Target, a bacterial Mut7-C RNase domain-containing protein: MENPLFLTQTHLSRVALWLTLFGYPTKVVTKLTKKEISLCTGGRCKVLTTSRRLEKTLKNLKVEYLILPNWEDWKTQLCMVLKHFNLKPNLSLNYCPLCLGKLKPVTPEEVKGKIPEGALRCGKNFTICPFCGKVYWEGGHKRLMKKTLKQLKLRCGDLFNSL

Starting binder, a 124-residue nanobody: QVQLQESGGGLVQPGGSLRLSCAASGFTVYDYDMSWVRQAPGEGREWVSGILEGDDDTDYADSVKGRFTIARDNVKNTLYLLMDSLKSDDTAVYYCAKDLGPPPVDFEAYVESWGQGTQVTVSS

Predicted complex (target, then binder):
């Protein structure tokens, strides 16, 4: 199993998704129990949470962490992560959002029958997760992703004068 | 507790129109990216249309562009898909999705929650 860079909980799932899309694999768990946090000991991962109540446990286990304000929206929260850890918001699309496995390039012929025919004809840059078998490609809704990324970069620039 | 309930599907002749509804509870539709996704018999799920949180920017799959319209009613907390000029290729179960963000592809990792779906059948 590949080790994630970050560990977080379900209410930060949008932050986790975008971190993974930027090439920073981020695992989401239902609750950040002491058992789950212990998986990050020895520098194996960093914990993202909105719970100040976890801070004593995180310090005692010597797990690197960031406490995010729960009153901020997900874009602001993500910007805080990017700034705190000096991370770049550049789409890499190298990791499976489901299993965090490293994606492998494939040809349209290799995935024929696994995806809609319109995607085969119009899609680009096909990849597959070798662990879960999910196929990914660039399609027609990429425009909304680019718009969201632009809005995120503007938000981060406004908060921190640069990224 | 997030719940999504689709309705408005049915049997319709080619060229006909339908309006699908997705009633949401447990969250505010305006605050999230929302999508319609469909699954034809024997196929994977296909993204149909999406609307961004907060500003009503929308997009559509090429196969439905110009024929379908996504909209939401913030008072009723309901997402809509207005379908015009229906074709047999539009036959599918249609799902309302609460998205984590607009994905580059139609895959489950970008969807936080799904409804149970509503069947649309277009036949002559």
């Amino acid at each position: 199993m590949e080790n994630p860079l970050f560990l977080t909980q379900t209410h930060l799932s949008r932050v986790a998704l975008w971190l993974t899309l930027f090439g920073y694999p981020t695992k989401v768990v239902t609750k950040l129990t002491k058992k789950e946090i212990s998986l990050c000991t020895g520098g194996r991962c960093k914990v993202l949470t909105t719970s100040r109540r976890l801070e004593k446990t995180l310090k005692n286990l010597k797990v690197e962490y960031l406490i995010l304000p729960n009153w901020e929206d997900w874009k602001t929260q993500l910007c805080m992560v990017l700034k705190h850890f000096n991370l770049k918001p550049n789409l890499s699309l190298n990791y499976c959002p489901l299993c965090l496995g490293k994606l492998k390039p494939v040809t349209p012929e290799e995935v024929k029958g696994k995806i809609p025919e319109g995607a085969l004809r119009c899609g680009k840059n096909f990849t597959i997760c070798p662990f879960c078998g999910k196929v990914y490609w660039e399609g027609g809704h990429k425009r909304l992703m680019k718009k969201t990324l632009k809005q995120l970069k503007l938000r981060c620039g406004d908060l921190f004068n640069s990224l | 507790q997030v719940q999504l309930q689709e309705s408005g599907g049915g049997l319709v002749q080619p060229g006909g129109s339908l309006r699908l509804s997705c009633a949401a509870s447990g969250f505010t539709v305006y605050d999230y990216d929302m999508s319609w996704v469909r699954q034809a018999p024997g196929e994977g799920r296909e993204w149909v249309s999406g609307i961004l949180e907060g500003d009503d920017d929308t997009d559509y799959a090429d196969s439905v562009k110009g024929r379908f319209t996504i909209a939401r009613d913030n008072v009723k907390n309901t997402l809509y898909l207005l379908m015009d000029s229906l074709k047999s290729d539009d036959t599918a179960v249609y799902y309302c999705a609460k998205d984590l963000g607009p994905p580059p592809v139609d895959f489950e990792a970008y969807v936080e929650s799904w409804g149970q779906g509503t069947q649309v059948t277009v036949s002559s």

Numbering is sequential along each chain, not by antibody convention. The target site has a basic region (Arg14, Lys75, Arg143, Lys147), met by acidic residues of the binder's CDR2 loop. CDR3 covers a hydrophobic surface (target Leu17, Leu21, Pro97, Leu98, Leu144, Met145) and reaches the strand and loop from target Lys134 to His141. All structures and outcomes here are computed, with no assay behind them. Each mutant is built on and compared with the reference, the best design so far.

## Val105Gly

With Val105Gly in CDR3, predicted affinity increases greatly over the starting design. Valine lies against target Tyr136 and Trp137, and its backbone hydrogen-bonds to His141. Glycine instead bonds backbone to backbone with target Trp137, while binder Glu53 and Ala109 gain packing against target Trp74 and Tyr136, respectively. Added flexibility may let the loop settle along the target. This mutant becomes the reference.

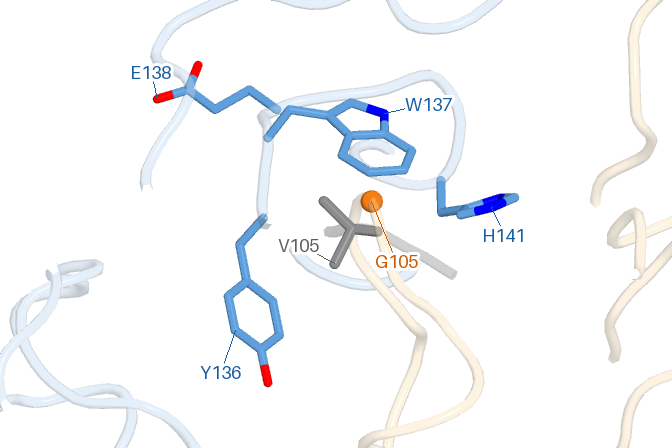
Val105Gly, with the old side chain gray, the new residue orange and target Tyr136, Trp137, Glu138 and His141 blue. These views use one predicted model apiece and draw its polar contacts as dashes; the text follows the consensus of the predictions, so the two can differ.

## Gly105Pro

The computed verdict on Gly105Pro is much weaker binding. Proline touches target Tyr136 and Trp137, but the backbone bond and the packing gained elsewhere disappear. Its rigid ring and lack of an amide hydrogen are plausible causes. Gly105 stays.

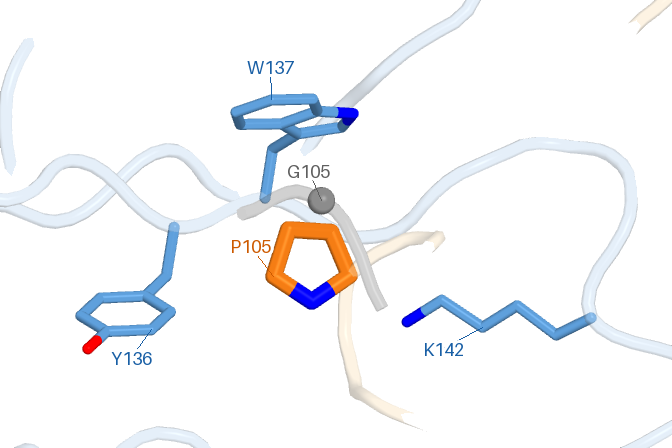
Gly105Pro beside target Tyr136, Trp137 and Lys142.

## Pro102Trp

According to the prediction, the CDR3 mutant Pro102Trp binds far worse than the reference. Proline rests on target Leu144 and Met145, whereas tryptophan reaches Leu93, His141, Lys142 and Met145. The binder shifts, losing CDR1 contacts with target Arg14 and its Asp55 salt bridge to target Lys147. The large ring seems to fit only by displacing the binder.

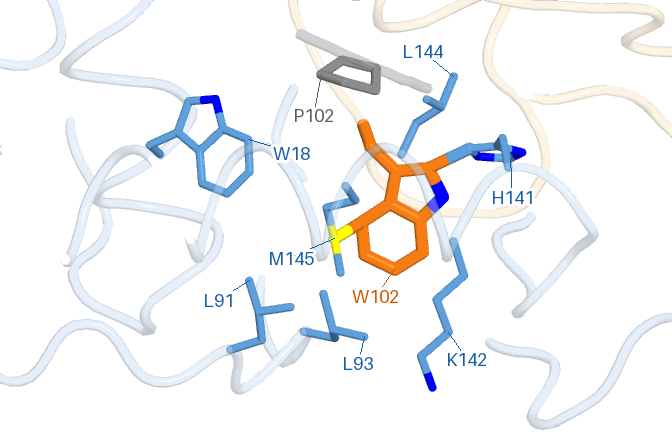
Pro102Trp among target Leu93, His141, Lys142, Leu144 and Met145.

## Glu53Phe/Tyr110Phe

Carrying Glu53Phe/Tyr110Phe, the binder forms a far weaker predicted interaction. In the reference, CDR2 Glu53 forms salt bridges with target Arg14 and Lys75 and hydrogen-bonds to Trp74, while CDR3 Tyr110 covers target Leu17, Leu21 and Pro97. The mutant cannot be placed reliably, so blaming the lost charge is an inference.

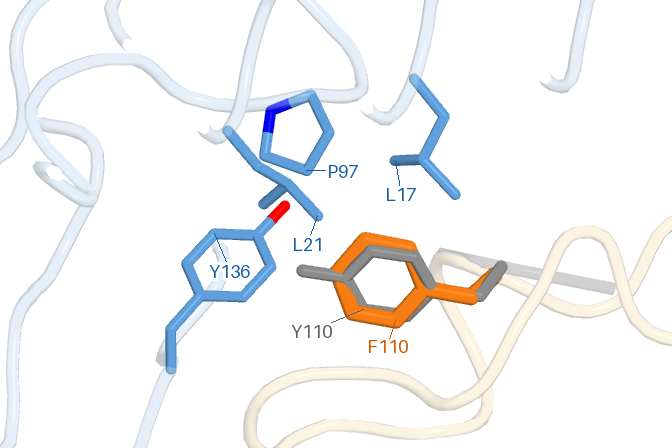
Tyr110Phe with target Leu17, Leu21, Pro97 and Tyr136.

## Asp57Ala/Gly105Met

The affinity of Asp57Ala/Gly105Met is expected to stay about level with the reference. In CDR2, alanine gives up salt bridges to target Arg143 and Lys147 but still touches the lysine. Methionine loses the bond to target Trp137 and only grazes His141. The contacts do not explain why these losses are tolerated, and neither mutation is kept.

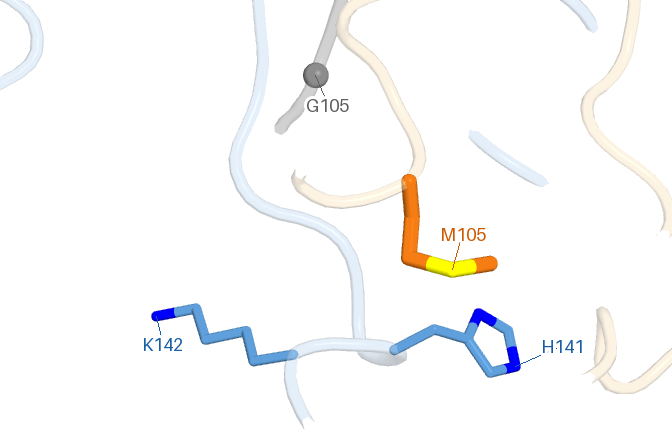
Gly105Met near target His141 and Lys142, with the old binder overlaid on the new pose.

## Glu53Phe/Pro104Trp

With Glu53Phe/Pro104Trp, predicted affinity falls far below the reference. The mutations remove the acid paired with target Arg14 and Lys75 and enlarge a CDR3 residue lying on target Met145. Again, no dependable binding arrangement emerges. Glu53Phe is common to both such cases, though never tested alone.

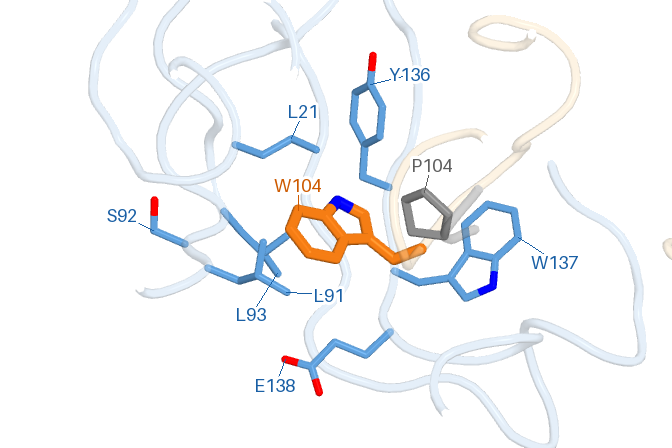
Pro104Trp with target Leu21, Leu93, Tyr136, Trp137 and Glu138.

## Pro102Met/Asp106Glu

For Pro102Met/Asp106Glu, both in CDR3, the computed verdict is weaker binding. Methionine keeps contact with target Leu144 but leaves Met145. Glutamate retains the salt bridge to target Lys134 and adds a backbone bond with Val135. Losing proline's shape may outweigh that gain, but the mutations are not separated.

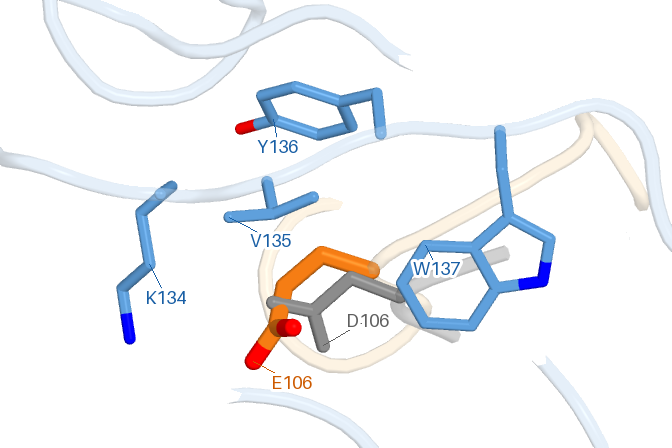
Asp106Glu alongside target Lys134, Val135, Tyr136 and Trp137.

## Asp31Trp/Pro104Val

The prediction has Asp31Trp/Pro104Val binding worse than the reference. CDR1 residue 31 still bonds to target Arg14 through its backbone, and valine, like proline, meets target Met145. Binder Pro102 even gains contact with target Trp18, so the contacts leave the decline unexplained.

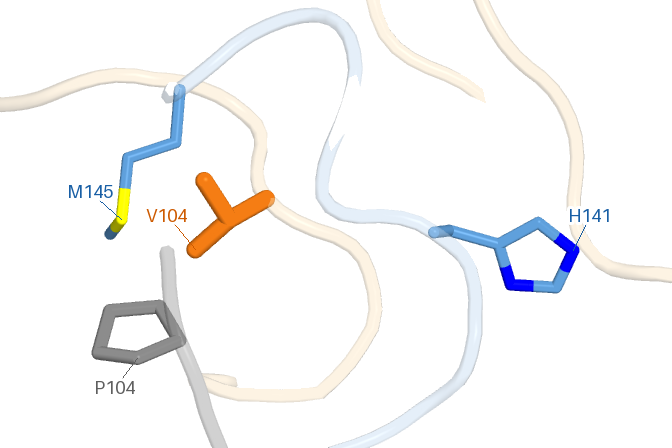
Pro104Val near target His141 and Met145, with the old binder overlaid on the new pose.

## Asp31Asn/Pro104Phe

Carrying Asp31Asn/Pro104Phe, the binder roughly matches the reference in modelled strength. Asparagine preserves the backbone bond to target Arg14, and phenylalanine extends from target Met145 to Leu93 and Glu138. Binder Asp55 loses its bonds to target Lys147 and Gln151, possibly offsetting the added packing. The reference is unchanged.

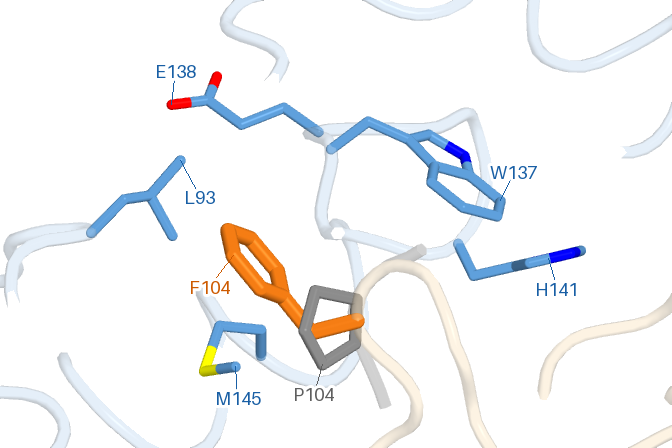
Pro104Phe among target Leu93, Trp137, Glu138, His141 and Met145.

## Asp57Thr/Gly105Ser

The affinity of Asp57Thr/Gly105Ser is expected to rise above the reference. Threonine trades salt bridges to target Arg143 and Lys147 for contact with Leu144, still touching Lys147. Serine lies against target Trp137 and hydrogen-bonds to its backbone. Binder Asp59 also switches from a salt bridge to packing with target Arg143, suggesting that fit can substitute for charge here. Both mutations are carried forward.

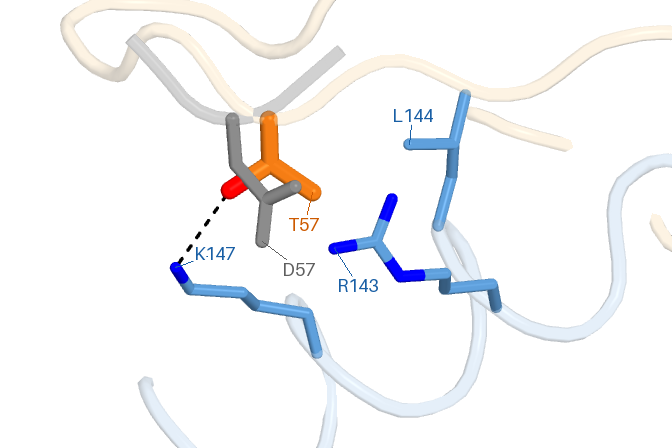
Asp57Thr facing target Arg143, Leu144 and Lys147.

## Tyr32Gln/Asp59Ser

With Tyr32Gln/Asp59Ser, predicted affinity drops sharply from the new reference. In CDR1, glutamine scarcely reaches target Arg14, which the tyrosine lay against. In CDR2, serine keeps target Leu144 and bonds to the Gly140 backbone but leaves Arg143. Reduced packing around these arginines may outweigh a new salt bridge from binder Asp33 to target Arg14.

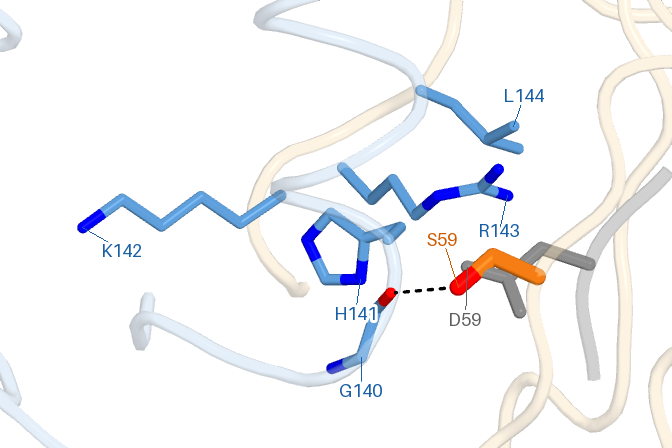
Asp59Ser beside target Gly140, His141, Arg143 and Leu144.

## Leu100Ile/Tyr110Leu

The computed verdict on Leu100Ile/Tyr110Leu in CDR3 is worsened binding. Isoleucine keeps target Ser13 and Arg14 and adds Leu17. Leucine at 110 exchanges target Leu21 for Pro97 and Leu98, while binder Pro104 and Ala109 lose target Met145 and Pro97, respectively. Shape, and not just hydrophobicity, appears to matter on this surface.

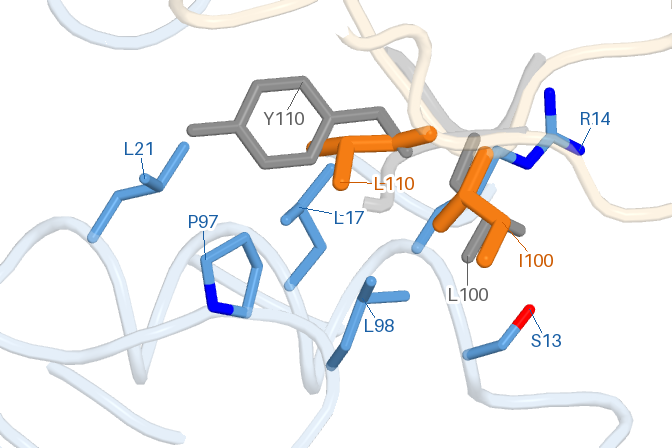
Leu100Ile/Tyr110Leu with target Ser13, Arg14, Leu17, Leu21, Pro97 and Leu98.

## Pro103Met

According to the prediction, Pro103Met binds about as well as the reference. This CDR3 position swaps a backbone bond to target His141 for hydrophobic contact with Leu21 and Met145, while binder Pro104 loses Met145. The exchange seems even, and proline stays.

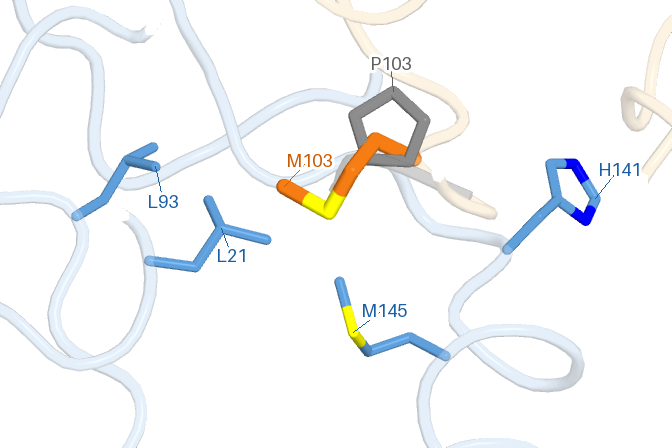
Pro103Met among target Leu21, Leu93, His141 and Met145.

## Gly50Asn

Carrying Gly50Asn in CDR2, the binder forms a much weaker modelled interaction. Glycine only brushes target Leu144, whereas asparagine presses against it, and binder Ala109 loses target Pro97. A polar amide beside leucine may be costly to bury or may crowd the interface.

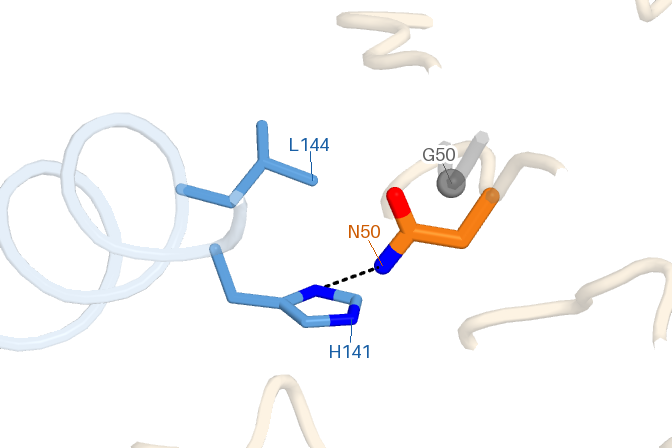
Gly50Asn next to target His141 and Leu144.

## Gly101Ala/Ser105Gly

The affinity of Gly101Ala/Ser105Gly is expected to exceed that of the reference. In CDR3, alanine's methyl group turns a marginal contact with target Trp18 into packing. Gly105 only skims target Trp137 to Gly139, but binder Asp106 now touches Trp137 and bonds to its backbone, and binder Pro104 reaches target Leu93. Filling a small gap and freeing the loop may both contribute. Both mutations are kept.

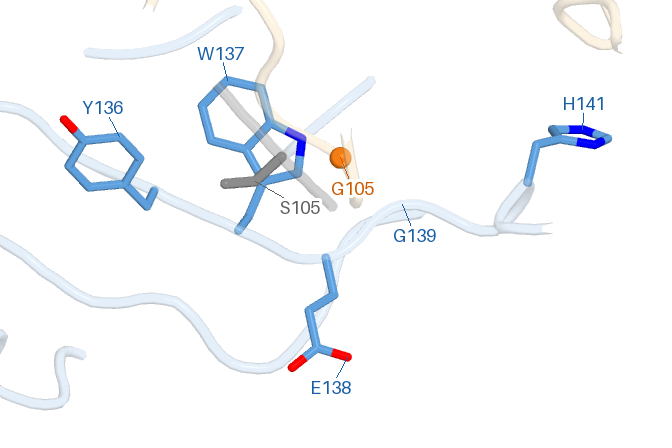
Ser105Gly along target Tyr136, Trp137, Glu138, Gly139 and His141.

## Asp55Leu/Tyr110Trp

With Asp55Leu/Tyr110Trp, predicted affinity decreases relative to the reference. Leucine in CDR2 touches target Lys147 and Gln151 but cannot reproduce aspartate's salt bridge and hydrogen bond. Tryptophan adds target Pro97 to Leu17 and Leu21, yet binder Pro104 loses target Leu93 and binder Asp106 its backbone bond to target Trp137. Either mutation could be responsible.

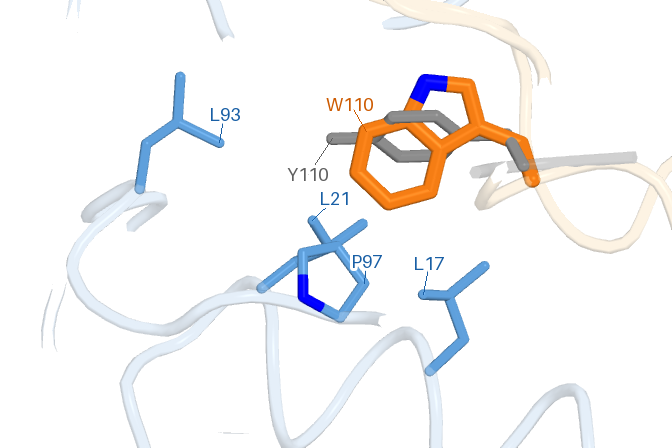
Tyr110Trp against target Leu17, Leu21, Leu93 and Pro97.

## Tyr32Glu/Thr58Trp

For Tyr32Glu/Thr58Trp, the computed verdict is weaker binding. Despite its complementary charge, glutamate hardly contacts target Arg14, tyrosine's former partner. The backbone bond of CDR2 residue 58 moves from target Arg143 to Lys147. The binder shifts, and its Glu53 and Asp55 lose salt bridges to target Arg14 and Lys147, respectively, which plausibly explains the decline.

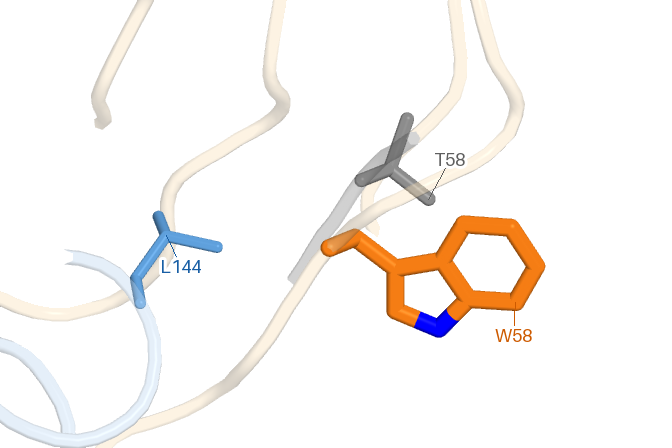
Thr58Trp near target Leu144.

## What the predictions favor

The best design carries Asp57Thr/Gly101Ala/Val105Gly and is predicted to bind far better than the starting nanobody.

Its sequence: QVQLQESGGGLVQPGGSLRLSCAASGFTVYDYDMSWVRQAPGEGREWVSGILEGDDTTDYADSVKGRFTIARDNVKNTLYLLMDSLKSDDTAVYYCAKDLAPPPGDFEAYVESWGQGTQVTVSS

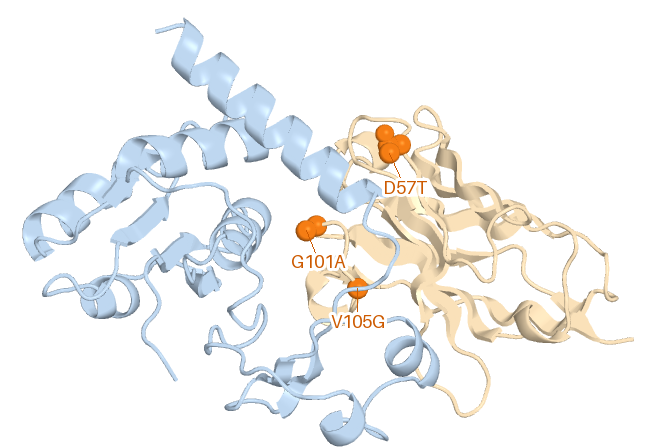
The final complex, with the target pale blue, the binder pale orange and side chains that differ from the start as orange spheres.

Against the target's basic region, the predictions favor binder Glu53 paired with Arg14 and Lys75, binder Tyr32 against Arg14 and, less certainly, binder Asp55 beside Lys147. Charge is not needed everywhere, since threonine at binder position 57 suits target Leu144 and Lys147.

On the hydrophobic surface, they favor retaining binder Leu100, Pro102 and Tyr110, with a small alanine at 101 against target Trp18. Binder positions 103 and 104 accept some larger hydrophobic residues without evident gain. Near target Trp137, flexibility at binder position 105 appears valuable. Glycine gives the only isolated improvement, serine and methionine are tolerated in combinations, and the more restrictive valine and proline fare poorly. Binder Asp106 completes this edge, pairing with target Lys134 and the Trp137 backbone.

The predictions most clearly disfavor asparagine at binder position 50, tryptophan at 102 and proline at 105. Replacing binder Glu53 or Tyr32 also looks costly, although that evidence comes only from paired mutations.